Changing an antibody Fv against a bacterial zinc-finger protein

The starting design was an antibody Fv for which the model found no reliable way of sitting on its target, a bacterial transcription factor zinc-finger domain-containing protein (possibly one domain of it). Every structure and binding outcome described here was predicted by computer, and none was measured.

Target: MVRMRLPELETKCWMCWGSGKIASEDHGGGMECPECGGVGWLPTADGRRLLDFVQRHLGIVEEGEDNETL

Starting design: VH: EVQLVQSGAELKKPGESLKISCKASGYTSPKDQIVWVRQMPGEGLEWMGSITISYRVLRYSLSFEGRVTFSVDKSTTTAYLQWSSLKVSDSAIYYCARGPVDEDNYIPFDPWGQGTLVTVSS VL: DIVMTQSPSSLSASVGDRVTITCRASQSIGNYLNWYQQKPGKAPKVLIYAASRLHSGIPSRFSGSGSGSHFTLTISSLQPEDFATYYCQEDSSSNIVTFGQGTKVEIK

Here is the predicted structure of the unmutated complex.
Amino acid sequence: MVRMRLPELETKCWMCWGSGKIASEDHGGGMECPECGGVGWLPTADGRRLLDFVQRHLGIVEEGEDNETL
Amino acid sequence: EVQLVQSGAELKKPGESLKISCKASGYTSPKDQIVWVRQMPGEGLEWMGSITISYRVLRYSLSFEGRVTFSVDKSTTTAYLQWSSLKVSDSAIYYCARGPVDEDNYIPFDPWGQGTLVTVSS
Amino acid sequence: DIVMTQSPSSLSASVGDRVTITCRASQSIGNYLNWYQQKPGKAPKVLIYAASRLHSGIPSRFSGSGSGSHFTLTISSLQPEDFATYYCQEDSSSNIVTFGQGTKVEIK
């Protein structure tokens, strides 16, 4: 059986280039990257689709979907 | 279609300051960054670092941090590479290029400027 | 730091030959590997990005393969205009962008 490859789910953050930290003319190094929140990576379109799928199907309650059975 | 046009060749003496330019023309994105690459005579390519045009976020290679300064004039979309005190060992060709943006999964350095020859000799 | 090692440092080949250049990374870089061509007196030009994707306008005789730490650039039928130096370049690390030392291809 042939194993299938997953699509790329993340890409390097365009602002910090993977470090999670930035420097600028107005700020020294070591500031947490505001674009990625310090992670260094951002989801691709495929990654966002997978994340949305997981969130929909793994018990996240939205928009007044109260637990009516309890 | 972005084009990068660099300033002309420089002949300098050790200890002099220098500022060379890389002007972006055509369409530019707020997220565009300019990377700087050195090529010493007869040698390969060395990444020096980058600066974003709109956000002015700086990255320096460890080999170049503290030795050069990157800046940008946002109104003219021109990036600058600057030395406060040149050494003979700074003699090289210096390229600018547009670095990757996050709008695509991954983009190489494209386009490149034509290069600026810097010659430092006594 | 990531060290990029190209092989060979130089080669001579005839028009029509199949040419293969390799690039090895000192650690896994996924597919964050680009190939550039540089002719004497000219700026580099991108050929291949993301290890195997042909950049727009590049002839189909150029191809890239590999992932992880071992990559190849192949020219299926060498042309006279392919005389140049070829560089691999990694972009997997937040702090460092590294070029290979280059491979000079001479046409004979």

Binder residues are marked VH or VL and numbered sequentially along each chain. Each variant was built from the incumbent, the best design up to that point, and compared with it.

The first variant combined VH Tyr55Gly and VH Arg56Leu, and scored below the starting design. These changes took an aromatic ring and a positive charge out of CDR-H2. Neither design had a trustworthy placement, so contacts could not explain the result.

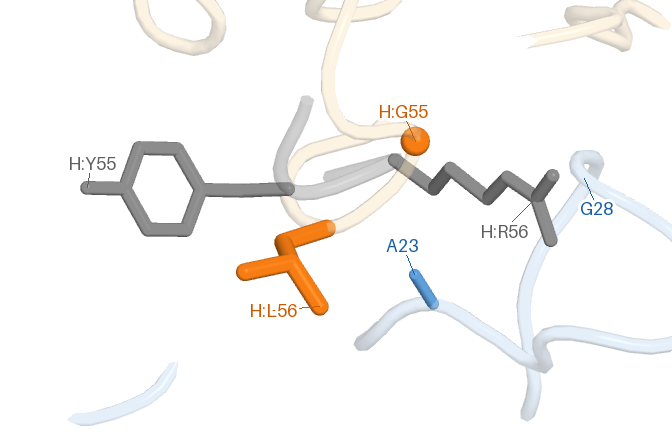
VH Tyr55Gly and Arg56Leu are shown near target Ala23 and Gly28, with the old binder overlaid on the new pose, old side chains gray, new ones orange and target residues blue. Only one of the repeated predictions is pictured each time, with dashes for its possible hydrogen bonds; the discussion ignores those that don't recur across predictions.

With VH Leu58Gly and VL Asp91Ser, the Fv was less likely to bind, by the model. CDR-H2 lost a hydrophobic side chain and CDR-L3 a negative charge, while the pose stayed uncertain.

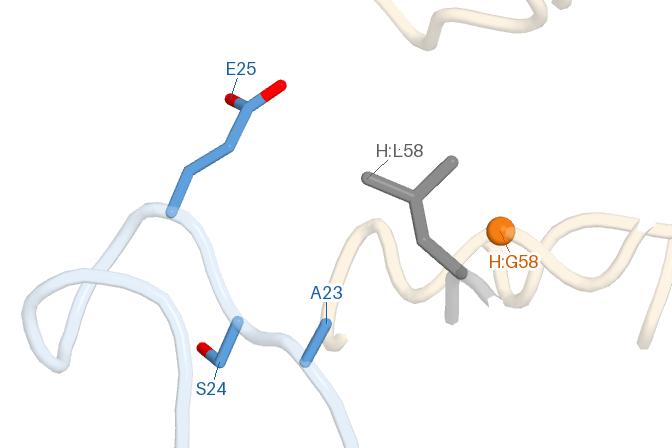
VH Leu58Gly is shown with target Ala23, Ser24 and Glu25.

VL Tyr32Ala with VL Ser92Met also scored below the incumbent. Removing a ring from CDR-L1 and lengthening a side chain in CDR-L3 produced no dependable interface to interpret.

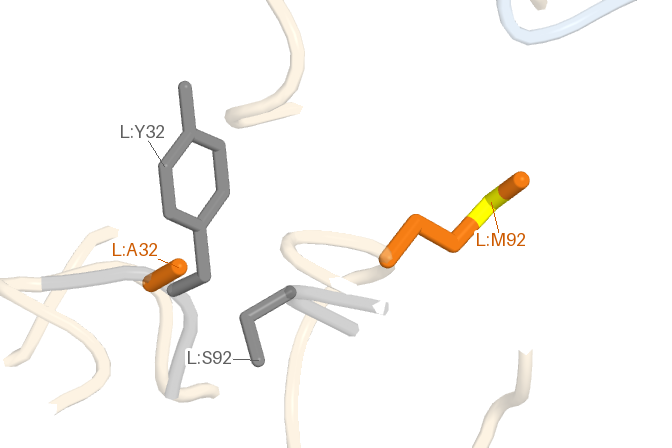
VL Tyr32Ala and Ser92Met are shown in overlay, with no target residue near enough to draw.

Pairing VH Lys31Phe, in CDR-H1, with VL Tyr32Val made binding less likely in the model. Both positions became more hydrophobic, but the Fv still did not settle, and the starting design remained the incumbent.

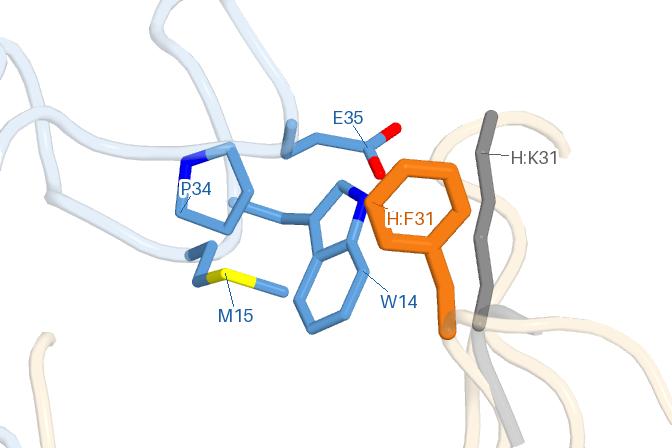
VH Lys31Phe is shown in overlay beside target Trp14, Met15, Pro34 and Glu35.

The next variant carried VH Thr52Ile and VH Arg56Ser, both in CDR-H2, and scored far above the incumbent. A credible pose now appeared. VH Ile52 lay against target Trp14, Met15 and Trp17, and VH Ser56 made a backbone-to-backbone hydrogen bond with target Glu25. Isoleucine plausibly suited this hydrophobic loop better than threonine with its hydroxyl, while the small serine may have let the backbones approach. Neither change was tested alone, and both were carried forward.

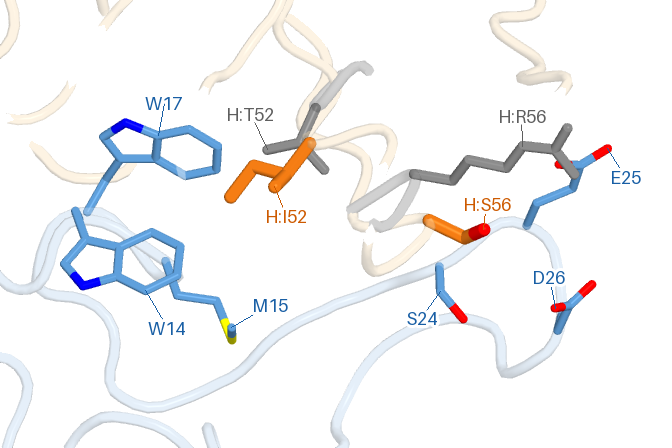
VH Thr52Ile and Arg56Ser are shown with target Trp14, Met15, Trp17 and Glu25.

VH Ile107Lys with VL Ser93Asn scored below this new incumbent. In CDR-H3, VH Ile107 had rested on target Trp14, whereas lysine held no lasting contact, suggesting that the ring favored a nonpolar neighbor. VL residue 93 only grazed target Lys12 and Trp17 in either form. Elsewhere, VL Tyr32 lost its packing against target Lys12.

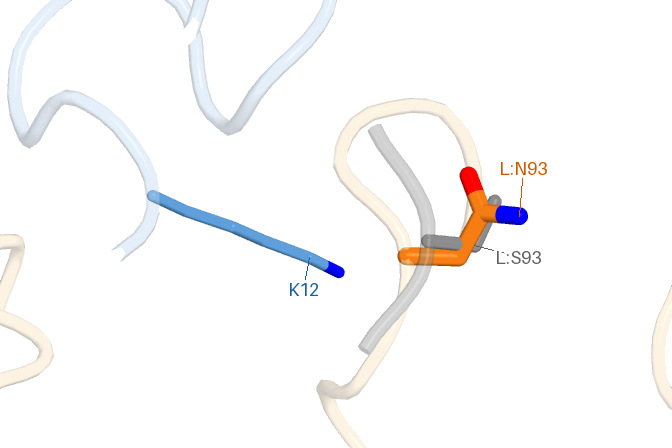
VL Ser93Asn is shown beside target Lys12.

A variant with VH Gln33Phe and VL Ile96Trp was less likely to bind, by the model. Phenylalanine in CDR-H1 met target Trp17 as glutamine had, but VH Ile52 lost its contact with that residue, perhaps because the added ring crowded it. VL residue 96 had no consistent target partner before or after.

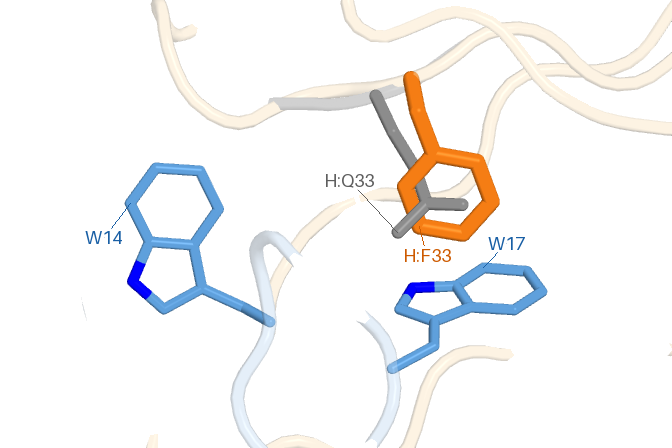
VH Gln33Phe is shown with target Trp14 and Trp17.

VH Val57Tyr and VL Asp91Gln together scored far below the incumbent. VH Val57 had touched target Ile22, and VL Asp91 had held target Lys12 through a salt bridge and a backbone hydrogen bond. Afterward the Fv could not be placed reliably. Tyrosine may have been too bulky, and neutral glutamine could not supply the charge pairing.

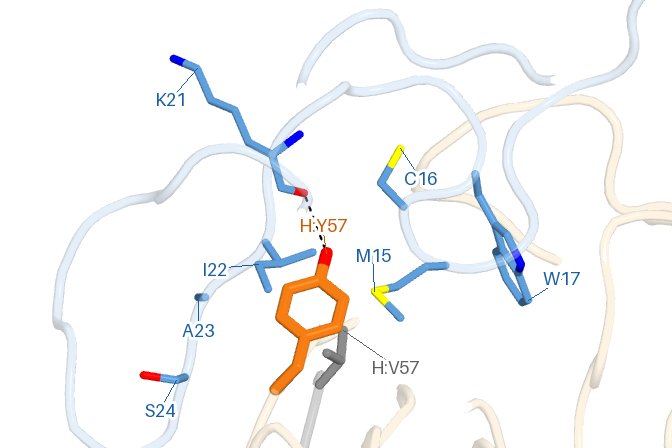
VH Val57Tyr is shown among target residues including Met15, Trp17 and Ile22.

After VH Tyr55Arg and VL Ser92Gly, the model found binding far less likely. VH Tyr55 had covered target Trp14 and Met15, while VL Ser92 had only brushed target Lys12. The variant had no dependable pose, possibly because a charge replaced a ring on a hydrophobic surface, or because glycine loosened CDR-L3.

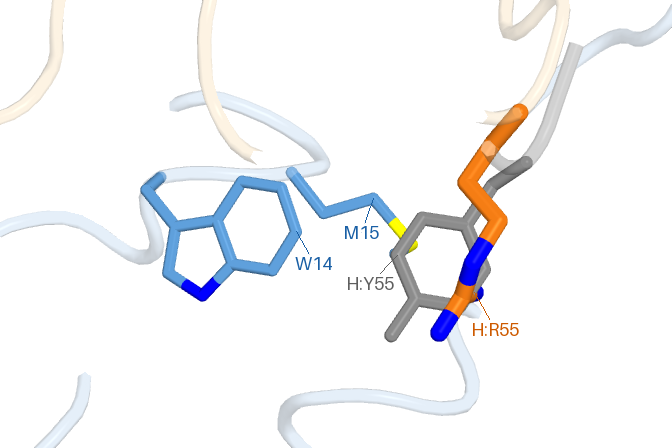
VH Tyr55Arg is shown with target Trp14 and Met15.

The combination of VH Arg59Lys and VH Val101Gly scored far below the incumbent too. VH Arg59 had leaned on target Trp17 and VH Val101 on target Trp14, and without them the placement became uncertain. Lysine kept the charge but lacked arginine's flat guanidinium group, and glycine had no side chain, so packing at either tryptophan could have suffered.

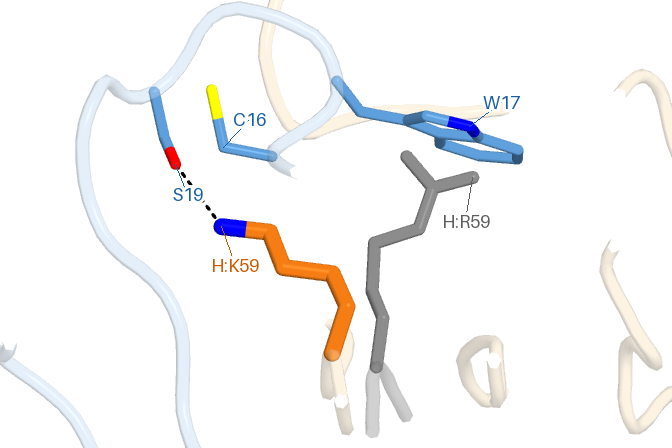
VH Arg59Lys is shown with target Cys16, Trp17 and Ser19.

VH Ser56Asp with VH Arg59Gln was far less likely to bind, by the model. Where serine had made a backbone hydrogen bond, aspartate pressed a negative charge against target Glu25, probably a repulsive arrangement. VH Gln59 bonded to the backbone of target Cys16 in place of arginine's contact with target Trp17. VH Ile52 also left that tryptophan, and target Lys12 lost its packing with VL Tyr32 and its salt bridge to VL Asp91.

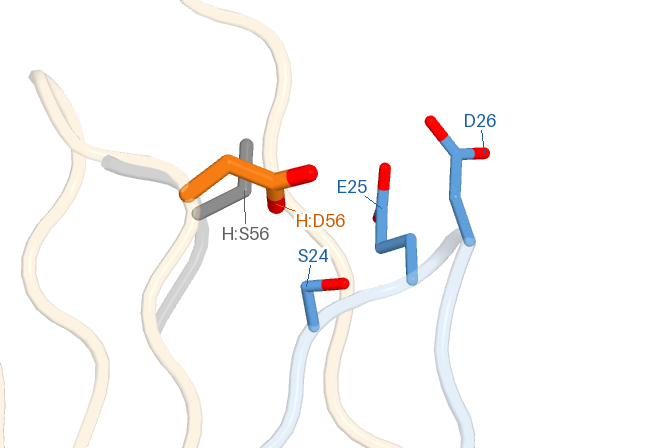
VH Ser56Asp is shown with target Ser24, Glu25 and Asp26.

Introducing VH Tyr55Glu and VH Asn105Ser put the design far below the incumbent. VH Asn105 had hydrogen-bonded to target Thr11 and the backbone of target Pro43 while touching target Leu42, and serine may have been too short to do the same. No reliable pose remained. Both charges tried at VH 55 had now fared poorly, consistent with a preference for the ring, though each came with a second change.

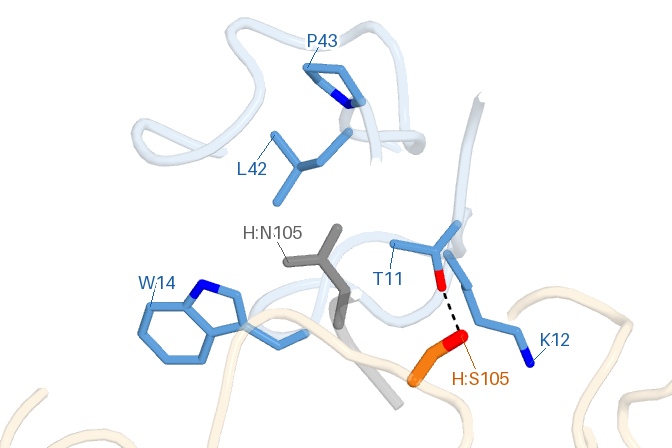
VH Asn105Ser is shown with target Thr11, Leu42 and Pro43.

VH Pro100Glu with VL Ser94Thr scored far above the incumbent. In CDR-L3, threonine kept serine's contacts with target Gly18 and Ser19 and added target Trp17, plausibly through its extra methyl group. VH residue 100 had no persistent contact in either form, so any effect there was presumably indirect. VH Gln33 gained hydrogen bonds to target Trp17 and the backbone of target Trp14, and the VL Ser92 backbone gained one to target Lys12, although VL Tyr32 parted from target Trp41. The contributions of the two changes could not be separated, and both entered the new incumbent.

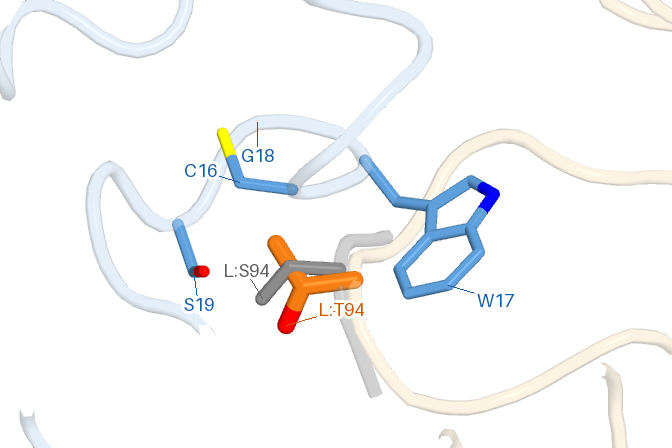
VL Ser94Thr is shown with target Cys16, Trp17, Gly18 and Ser19.

VH Asn105Ser returned, now with VL Ser92Pro, and the model judged binding far less likely. VH Ser105 touched target Trp14 in place of asparagine's contacts with target Thr11, Leu42 and Pro43. Proline, which constrains the backbone, lost the hydrogen bond to target Lys12 and only skimmed target Trp17. VL Tyr32 gained a hydrogen bond to target Thr11, but VH Tyr106 left that residue and the VL Asp91 salt bridge disappeared.

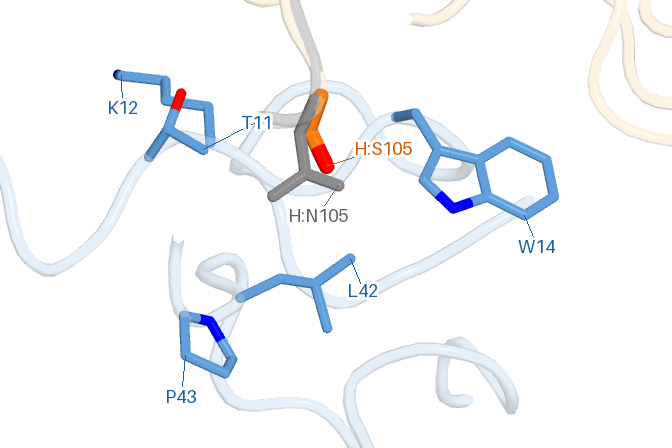
VH Asn105Ser is shown with target Thr11, Trp14, Leu42 and Pro43.

With VH Asp104Tyr and VL Ser92Thr, the Fv scored far below the incumbent. VL Thr92 kept the backbone bond to target Lys12. VH Tyr104 retained contacts with target Thr11 and Thr44 but lost aspartate's hydrogen bond to the backbone of target Ala45. Nearby, VH Glu103 came away from target Ala45 and Arg48, and VH Asn105 traded its hydrogen bond to target Thr11 for packing against target Thr11 and Trp14. The large ring may have displaced CDR-H3 from the target's helix, and a new bond from VL Tyr32 to target Thr11 evidently did not compensate.

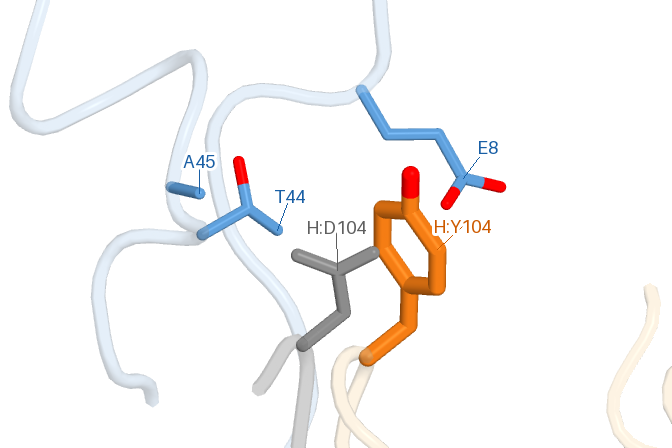
VH Asp104Tyr is shown with target Glu8, Thr44 and Ala45.

The neighboring changes VH Tyr106Met and VH Ile107Leu left the design far less likely to bind, by the model. Tyrosine had rested on target Thr11, whereas methionine reached target Lys12, Trp14 and Trp17. Leucine did not keep isoleucine's contact with target Trp14, hinting that shape mattered as well as hydrophobicity. VH Gln33 also lost its bond to that tryptophan's backbone, and VH Asp104 left target Thr44 and Ala45.

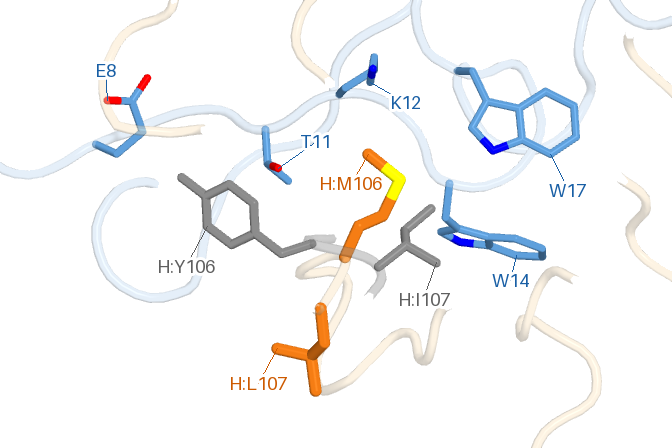
VH Tyr106Met and Ile107Leu are shown with target Thr11, Lys12, Trp14 and Trp17.

The best design overall carried VH Thr52Ile, VH Arg56Ser, VH Pro100Glu and VL Ser94Thr. It scored far above the start, though its interface was predicted with only moderate confidence.

Final design: VH: EVQLVQSGAELKKPGESLKISCKASGYTSPKDQIVWVRQMPGEGLEWMGSIIISYSVLRYSLSFEGRVTFSVDKSTTTAYLQWSSLKVSDSAIYYCARGEVDEDNYIPFDPWGQGTLVTVSS VL: DIVMTQSPSSLSASVGDRVTITCRASQSIGNYLNWYQQKPGKAPKVLIYAASRLHSGIPSRFSGSGSGSHFTLTISSLQPEDFATYYCQEDSSTNIVTFGQGTKVEIK

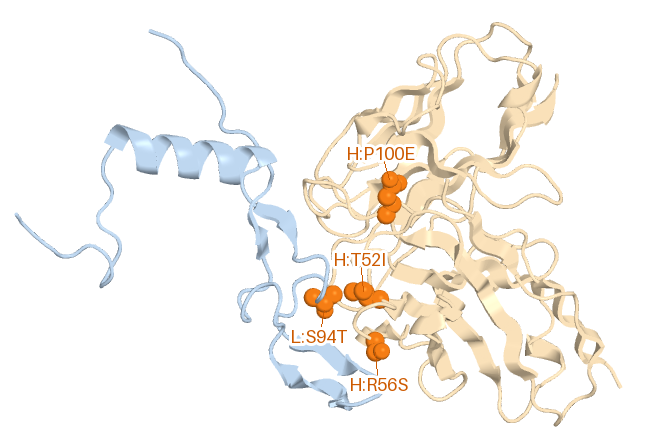
The whole final complex is shown with the target pale blue, the binder pale orange and side chains that differ from the start as orange spheres.

Because changes always came in pairs, preferences at single positions were inferences. The predictions favored a close-fitting cover over target Trp14, Met15 and Trp17. This came from nonpolar or aromatic side chains at VH Ile52, Tyr55, Val57, Val101 and Ile107, supported by VH Arg59, the small branched VL Thr94 and the hydrogen-bonding amide of VH Gln33. Around that patch, they favored an acid at VL 91 for target Lys12, with VL Tyr32 and the CDR-L3 backbone alongside. They also favored compact polar groups at VH Asp104 and Asn105 for target Thr11 and the stretch from Leu42 to Ala45, and a small neutral residue at VH 56.

The predictions ran against variants with charges at VH 55 or 107, an acid facing target Glu25, aromatic rings at VH 33, 57 or 104, a shorter side chain at VH 101 or 105, or glycine or proline at VL 92. Even conservative exchanges at VH 59 and 107 appeared in variants that scored far lower, suggesting that the modelled site needed the fitting shape as well as the fitting chemistry.